Side-chain swaps in an antibody Fv designed against a DUF5655 domain-containing protein

The target was a DUF5655 domain-containing protein from Eubacteriales.

Target sequence: MMDTNGEIEQYLDKYSDEIREMFMEIRKTVVEAGLDRVEERMWAKLPSYYVNERFVRVIPFKDHINIEASTLVKFANDLTQYKITPKGMLQIYTSQQIPKEILALVFKETFFG

Starting Fv, with VH and VL each numbered sequentially: VH: EVQLQESGPSLVKPSQTLSLTCSVTGDSITNNMWSWIRKFPGNKLEYMGYIAYNGDTYYHPSLKSRISITRDTSKNQHYLQLSSVTTEDTATYYCANIDDDYWGEGTLVTVSA VL: DIVLTQSPATLSVTPGDSVSLSCRASQSVGTYLHWYQQKSHESPRLLIKYAKFLQSGIPSRFSGSGSGTDFTLSINSVETEDFGMYFCQQGSDASGTFGGGTKLEIK

Folding the sequences together gives this model.
């Protein structure tokens, strides 16, 4: 198990257990899609995940998580249950299931495509 | 429909603090990140910073010592304060939700003796 | 500090011309480069996100290309409503830097 030094856990202290669990599940999906090449940064206080110059962001809110990945728009037809903002942020609410299989494809495409 | 409206004084004297309000209707300010952008007389745009759901802020490094972005969730407003202004701070100020591409109409603030 | 340099500063064209606007970054921004249009007395409007993806409702005569440090916004057959300012903006880091803009004006 990788030692994260607690920075991300401290960041998540301001959020509900439900959001924390969703965040950690999405984070795991990001790290796995990056094939051990992922660098996690709390860049500008937003959780960000880099493979070289390519990145995704996972931004928690009170009752949802926004995911920024530049290639999300390519998968919009597989994500019709979710709101994707004009800029291409995917919104996942606590009442929704996390679409892990599609997200893995999005993250891989963003990092390596 | 989401609408943003900037308000505040149009004239501020050098060395004073510029204070602007962004009023948001049609959505809760806790659902998004809210940004301030300004346009200088020469048509240059500057991203000043944002405030996130949990109250965390990001400020452009060039403004970090002078800028404050805050909010009042009960009034559905967020605020910009820029201290120690000079004539170089004369600009049109916009509040925005960049992710959803919602912008206020902008408000011109002139800094003059 | 990521600097975006837009060229040319002003581009004078006749409606019907096709044009290309350049944005160069001082360091790589990957594909995290967006294009905005701002007409006189209006707020900015998103045209293209992540270098090449056209925003919904924007005419297909607009297109974008590039990655890394060199980016291009192309307008095929300029129309009269297209005159105004065009800005690139990087989303690679939180500073959210804008370019200096290109003014597209009628010849």

All structures and binding effects described here were computed, not measured.

1. With VH Tyr58 to Phe, VL Ser28 to Thr and VL Phe53 to Ser in place, predicted binding stayed about level. VH Phe58 still lay against target Ala44. VL Thr28 lost the hydrogen bond to target Glu53, and VL Ser53 only grazed target Val73, where the ring had covered Val73 and Lys74. A potentially repulsive approach of VL Lys52 to Lys74 also disappeared, perhaps offsetting these losses. The starting Fv remained the working design.

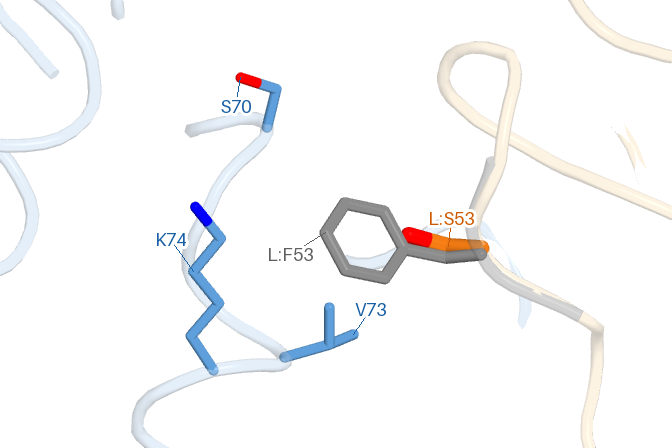
VL Phe53 to Ser beside target Ser70, Val73 and Lys74, with the old side chain gray, the new one orange and target residues blue. Only one of the repeated predictions is pictured each time, with dashes for its possible hydrogen bonds; only those that persist from model to model count as bonds in the text.

2. The VL Tyr50 to Ala variant was predicted to bind far less strongly and was dropped. The tyrosine had hydrogen-bonded to target Glu68 and packed against Glu68 and Ser70. Alanine lacks both ring and hydroxyl, which may explain why no reliable bound structure emerged.

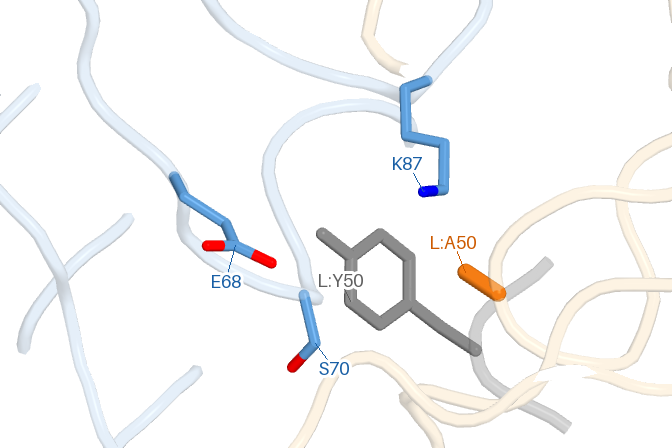
VL Tyr50 to Ala near target Glu68, Ser70 and Lys87.

3. Together, VL Gln55 to Asn and VL Ala94 to Pro made the binder stickier toward the target in the model. VL Pro94 kept the contact with target Ala44 and added Trp43, plausibly because proline's ring stacks well on an indole. The shorter VL Asn55 drew back from target Pro86, which VH Asp101 and VL Leu46 now touched, and VH Met33 reached target Ile59. Neither swap could be credited alone, and both entered the working design.

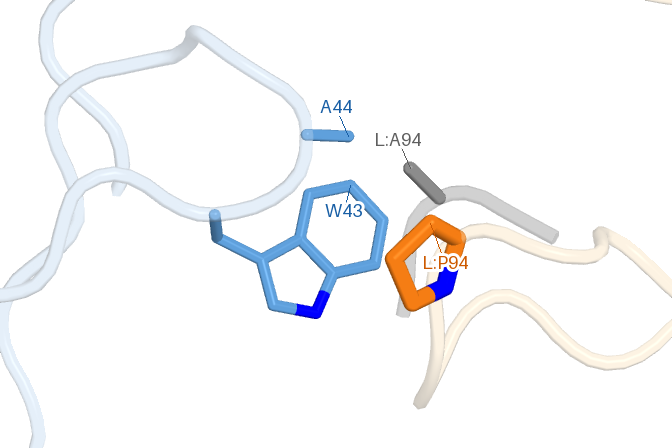
VL Ala94 to Pro beside target Trp43 and Ala44.

4. Combining VH Met33 to Leu, VH Tyr53 to Gln and VL Pro94 to Ile seemed to hurt predicted binding. VH Leu33 kept target Leu46 but lost Ile59 and Phe61, while VL Ile94 preserved proline's contacts. VH Gln53 replaced a ring packed against target Tyr15, Phe61 and Lys62, still touching Phe61 and hydrogen-bonding to Tyr11, Tyr15 and the Pro60 backbone. These bonds may not have repaid the lost packing. The variant was set aside.

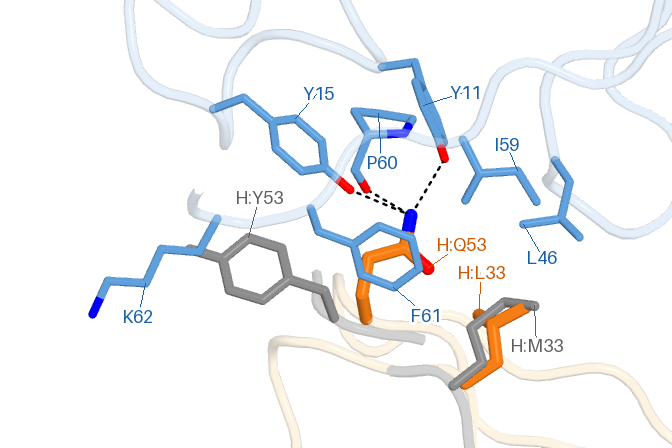
VH Tyr53 to Gln and VH Met33 to Leu among target Tyr11, Tyr15, Leu46, Ile59, Pro60, Phe61 and Lys62.

5. Once VH Tyr53 to Lys was introduced, the Fv became a much weaker binder by prediction, and the swap was discarded. No dependable complex was obtained. Lysine probably could not replace the ring against target Tyr15 and Phe61, and would have brought a positive charge near target Lys62.

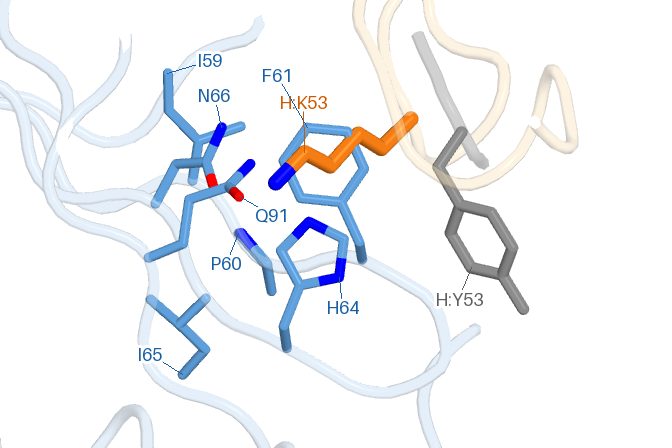
VH Tyr53 to Lys, laid onto the earlier design's pose, near target Ile59, Pro60, Phe61 and His64.

6. The binder bearing VL Ser92 to Gly underperformed the working design in the calculation and was not kept. Both residues merely brushed target Trp43, Phe55 and Arg57. Neighbors gained contacts, including a backbone hydrogen bond from VL Gly91 to Arg57, but VH Met33 and VH Tyr50 lost target Ile59 and Leu46, respectively. A second consecutive glycine may have loosened CDR-L3.

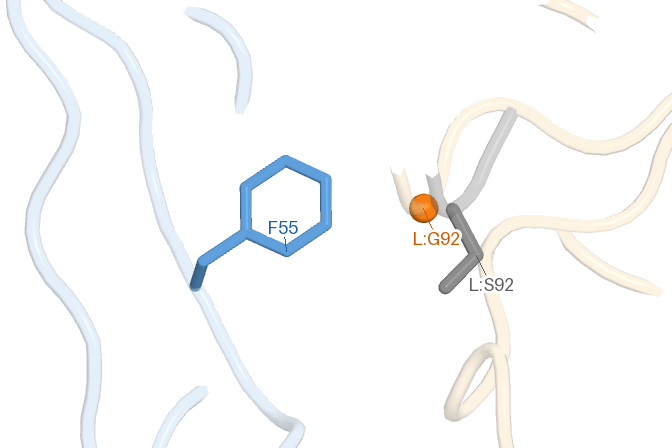
VL Ser92 to Gly beside target Phe55.

7. With VH Asp100 to Glu in place, predicted binding rose. This CDR-H3 residue kept its salt bridge to target Lys83 and now also packed against Thr85. The extra methylene probably supplied contact surface while preserving the charge pair. The swap joined the working design.

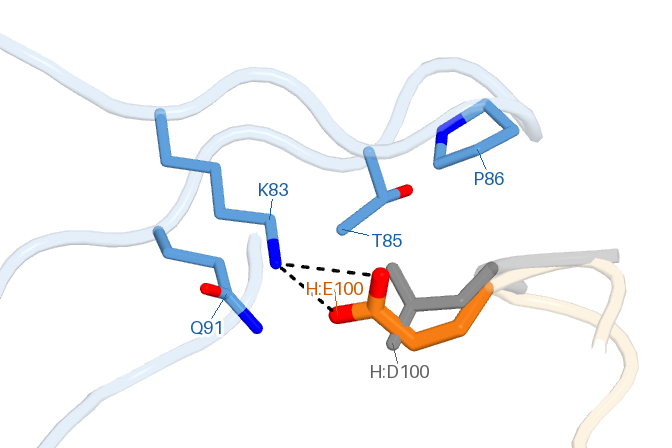
VH Asp100 to Glu near target Lys83, Thr85, Pro86 and Gln91.

8. The VL Gly91 to Asp variant was expected to bind much less strongly and was abandoned. Glycine had sat lightly against target Phe55 and Arg57, and the variant could not be placed with confidence. Aspartate may have crowded the site or brought its charge too near target Glu68.

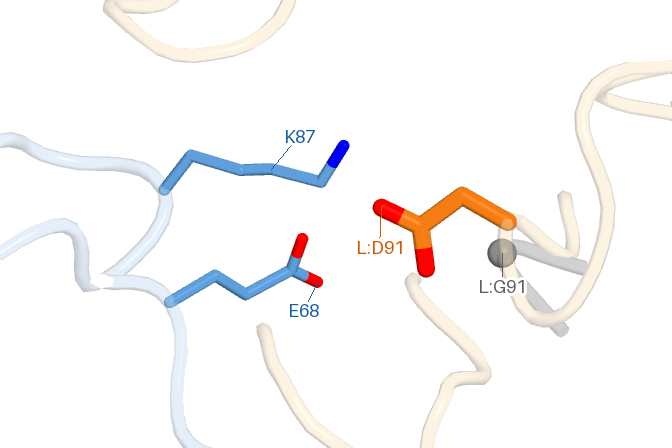
VL Gly91 to Asp, laid onto the earlier design's pose, near target Glu68 and Lys87.

9. VH Asn32 to Leu, VL Gln89 to Glu and VL Pro94 to Tyr left the modelled binder about as sticky as before. VL Glu89 turned a faint contact with target Lys87 into a salt bridge, but VL Ser28 lost its bond to target Glu53. VL Tyr94 covered target Trp43 and Ala44 as proline had, and VH Leu32 remained at the fringe of target Phe61. None was retained.

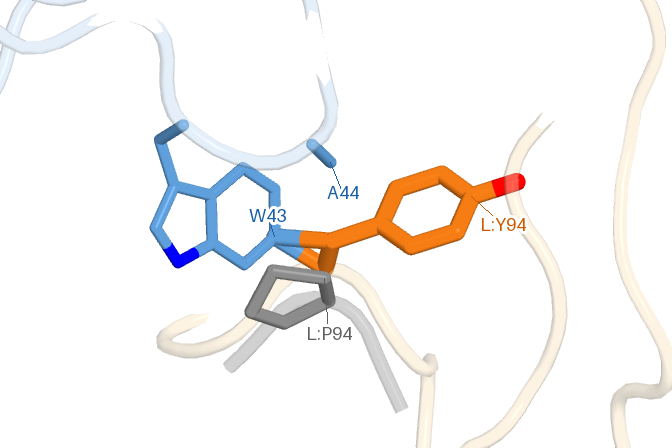
VL Pro94 to Tyr beside target Trp43 and Ala44.

10. The combination of VH Tyr58 to Thr, VL Ser28 to Asp and VL Phe53 to Leu seemed to hurt predicted binding badly. VH Thr58 stayed on target Ala44 and hydrogen-bonded to its backbone, while VL Leu53 kept target Val73 but lost Lys74. VL Asp28 replaced a hydrogen bond to target Glu53 with a like-charge encounter. That repulsion was a plausible cause, although packing on target Pro86 also diminished. The working design stood.

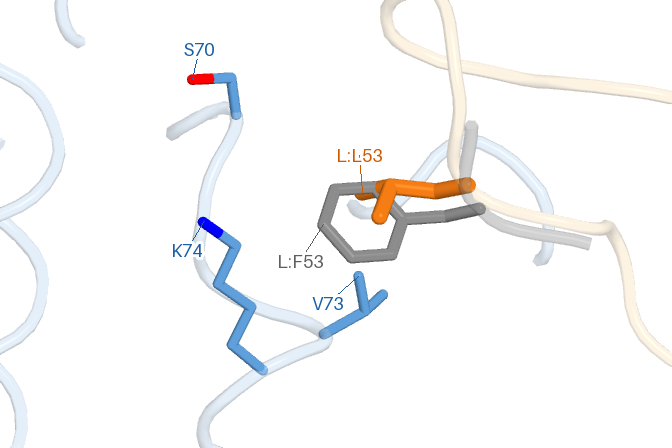
VL Phe53 to Leu near target Ser70, Val73 and Lys74.

11. Once VH Asn32 to Gly, VH Ile98 to Leu and VL Phe53 to Tyr were introduced, the Fv became a tighter binder in the model. VL Tyr53 preserved the ring's packing on target Val73 and Lys74, VH Gly32 still only skimmed target Phe61, and VH Leu98 eased away from target Lys87. VH Asn31 gained target His64, while VH Thr57 lost a backbone hydrogen bond to target Lys45. These shifts did not clearly explain the gain. All three swaps were carried forward.

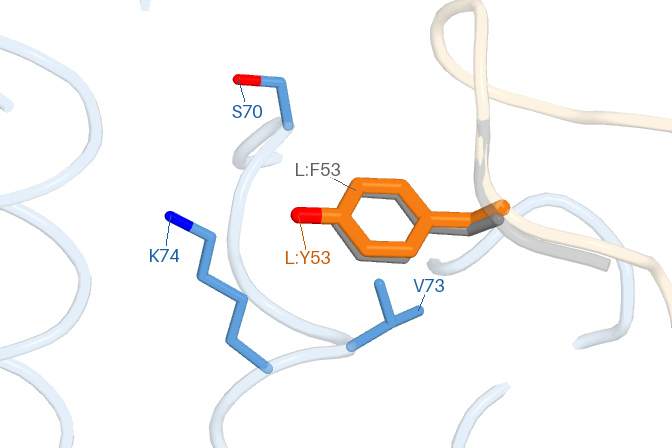
VL Phe53 to Tyr near target Ser70, Val73 and Lys74.

12. The binder bearing VH Gly32 to Asp and VL Tyr32 to Ala fell short of the working design in predicted binding and was dropped. VH Asp32 made only glancing contacts with target Phe61 and Asn66. VL Ala32 still touched target Phe55 but lost the hydrogen bond to its backbone and the packing on Ser70, making removal of the tyrosine the likelier cause.

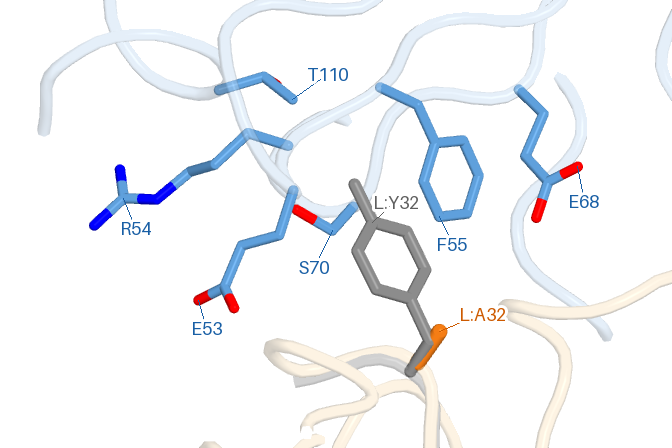
VL Tyr32 to Ala near target Phe55, Glu68 and Ser70.

13. With VL Asn55 to Ser in place, computed binding held roughly steady. Neither small polar side chain made much contact with target Pro86, so little was probably at stake. Asparagine stayed.

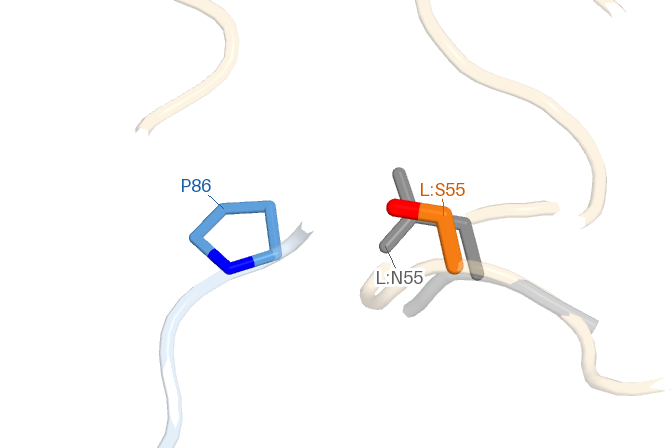
VL Asn55 to Ser beside target Pro86.

14. The variant with VH Asn31 to Trp and VL Gly30 to Met was predicted to bind less strongly and was not adopted. VH Trp31 packed on target His64 as asparagine had, and VL Met30 added packing on target Glu53 and Arg54. The contacts did not explain the decline, though large hydrophobic groups may have suited these polar surroundings poorly.

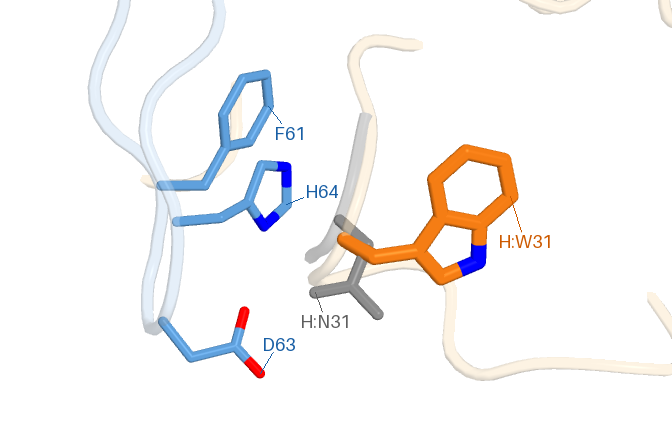
VH Asn31 to Trp near target Phe61, Asp63 and His64.

15. VH Met33 to Leu alone left the binder no more or less sticky in the model, and methionine was kept. Leucine held target Leu46 and Phe61 while losing Ile59, so either hydrophobic side chain apparently served. This suggested that the decline in variant 4 involved its other swaps.

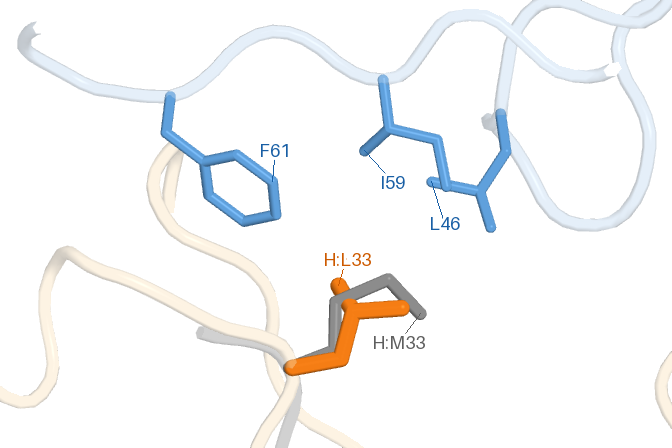
VH Met33 to Leu near target Leu46, Ile59 and Phe61.

16. Pairing VH Asn54 to Asp with VL Asn55 to Asp appeared to hurt predicted binding. VH Asp54 gained a salt bridge to target Lys14 but left Tyr15, and VL Asp55 packed on target Pro86, which offers no countercharge. VH Met33 and VH Tyr50 lost target Phe61 and Leu46, respectively. Lost packing and the cost of desolvating carboxylates may have outweighed the new bridge. Neither swap was kept.

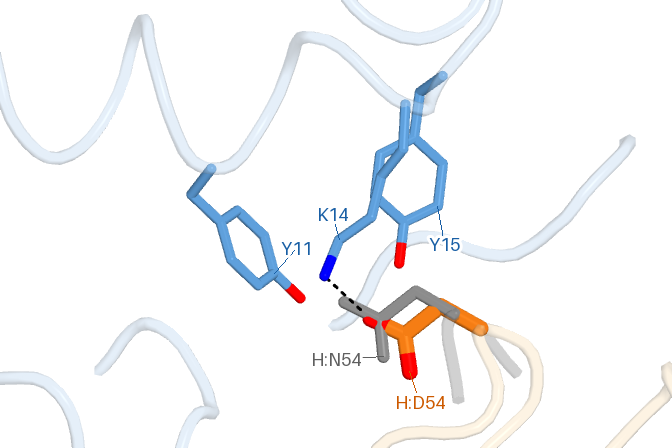
VH Asn54 to Asp near target Tyr11, Lys14 and Tyr15.

Variant 11 was the best overall, with a confidently modelled interface and far better predicted binding than the start. It carried VH Gly32, Leu98 and Glu100 and VL Tyr53, Asn55 and Pro94.

Final sequence: VH: EVQLQESGPSLVKPSQTLSLTCSVTGDSITNGMWSWIRKFPGNKLEYMGYIAYNGDTYYHPSLKSRISITRDTSKNQHYLQLSSVTTEDTATYYCANLDEDYWGEGTLVTVSA VL: DIVLTQSPATLSVTPGDSVSLSCRASQSVGTYLHWYQQKSHESPRLLIKYAKYLNSGIPSRFSGSGSGTDFTLSINSVETEDFGMYFCQQGSDPSGTFGGGTKLEIK

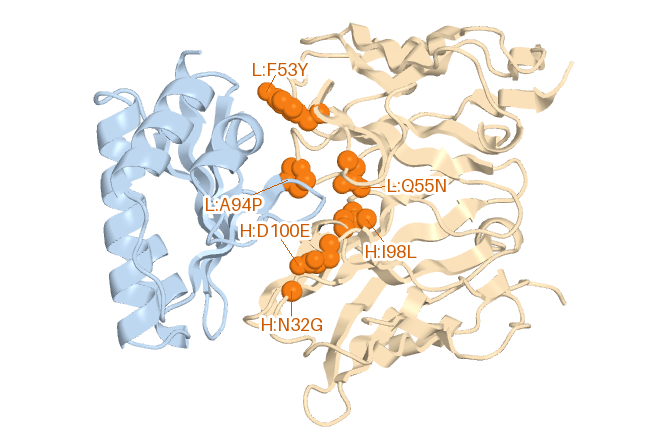
The final complex, with the target pale blue, the binder pale orange and side chains that differ from the start as orange spheres.

Against this target, the predictions favored tyrosines that pack or hydrogen-bond: VL Tyr50 at target Glu68 and Ser70, VH Tyr53 at target Tyr15 and Phe61, and probably VL Tyr32 at target Phe55. They supported methionine or leucine at VH 33 against target Leu46 and Phe61, and glutamate over aspartate at VH 100 for target Lys83. VL Pro94 on target Trp43 and Ala44, and VL Tyr53 on target Val73 and Lys74, were favored only in combinations. VH Asp56, paired with target Lys14, and VH Asp99, bonded through its backbone to target Thr85 and Lys87, also carried the modelled interface but were never varied.

The predictions argued against alanine at VL 50, lysine at VH 53, aspartate at VL 91 and glycine at VL 92. Less certainly, they disfavored an acid facing target Glu53 and bulky hydrophobic residues at VH 31 and VL 30. An added salt bridge or hydrogen bond did not guarantee better predicted binding.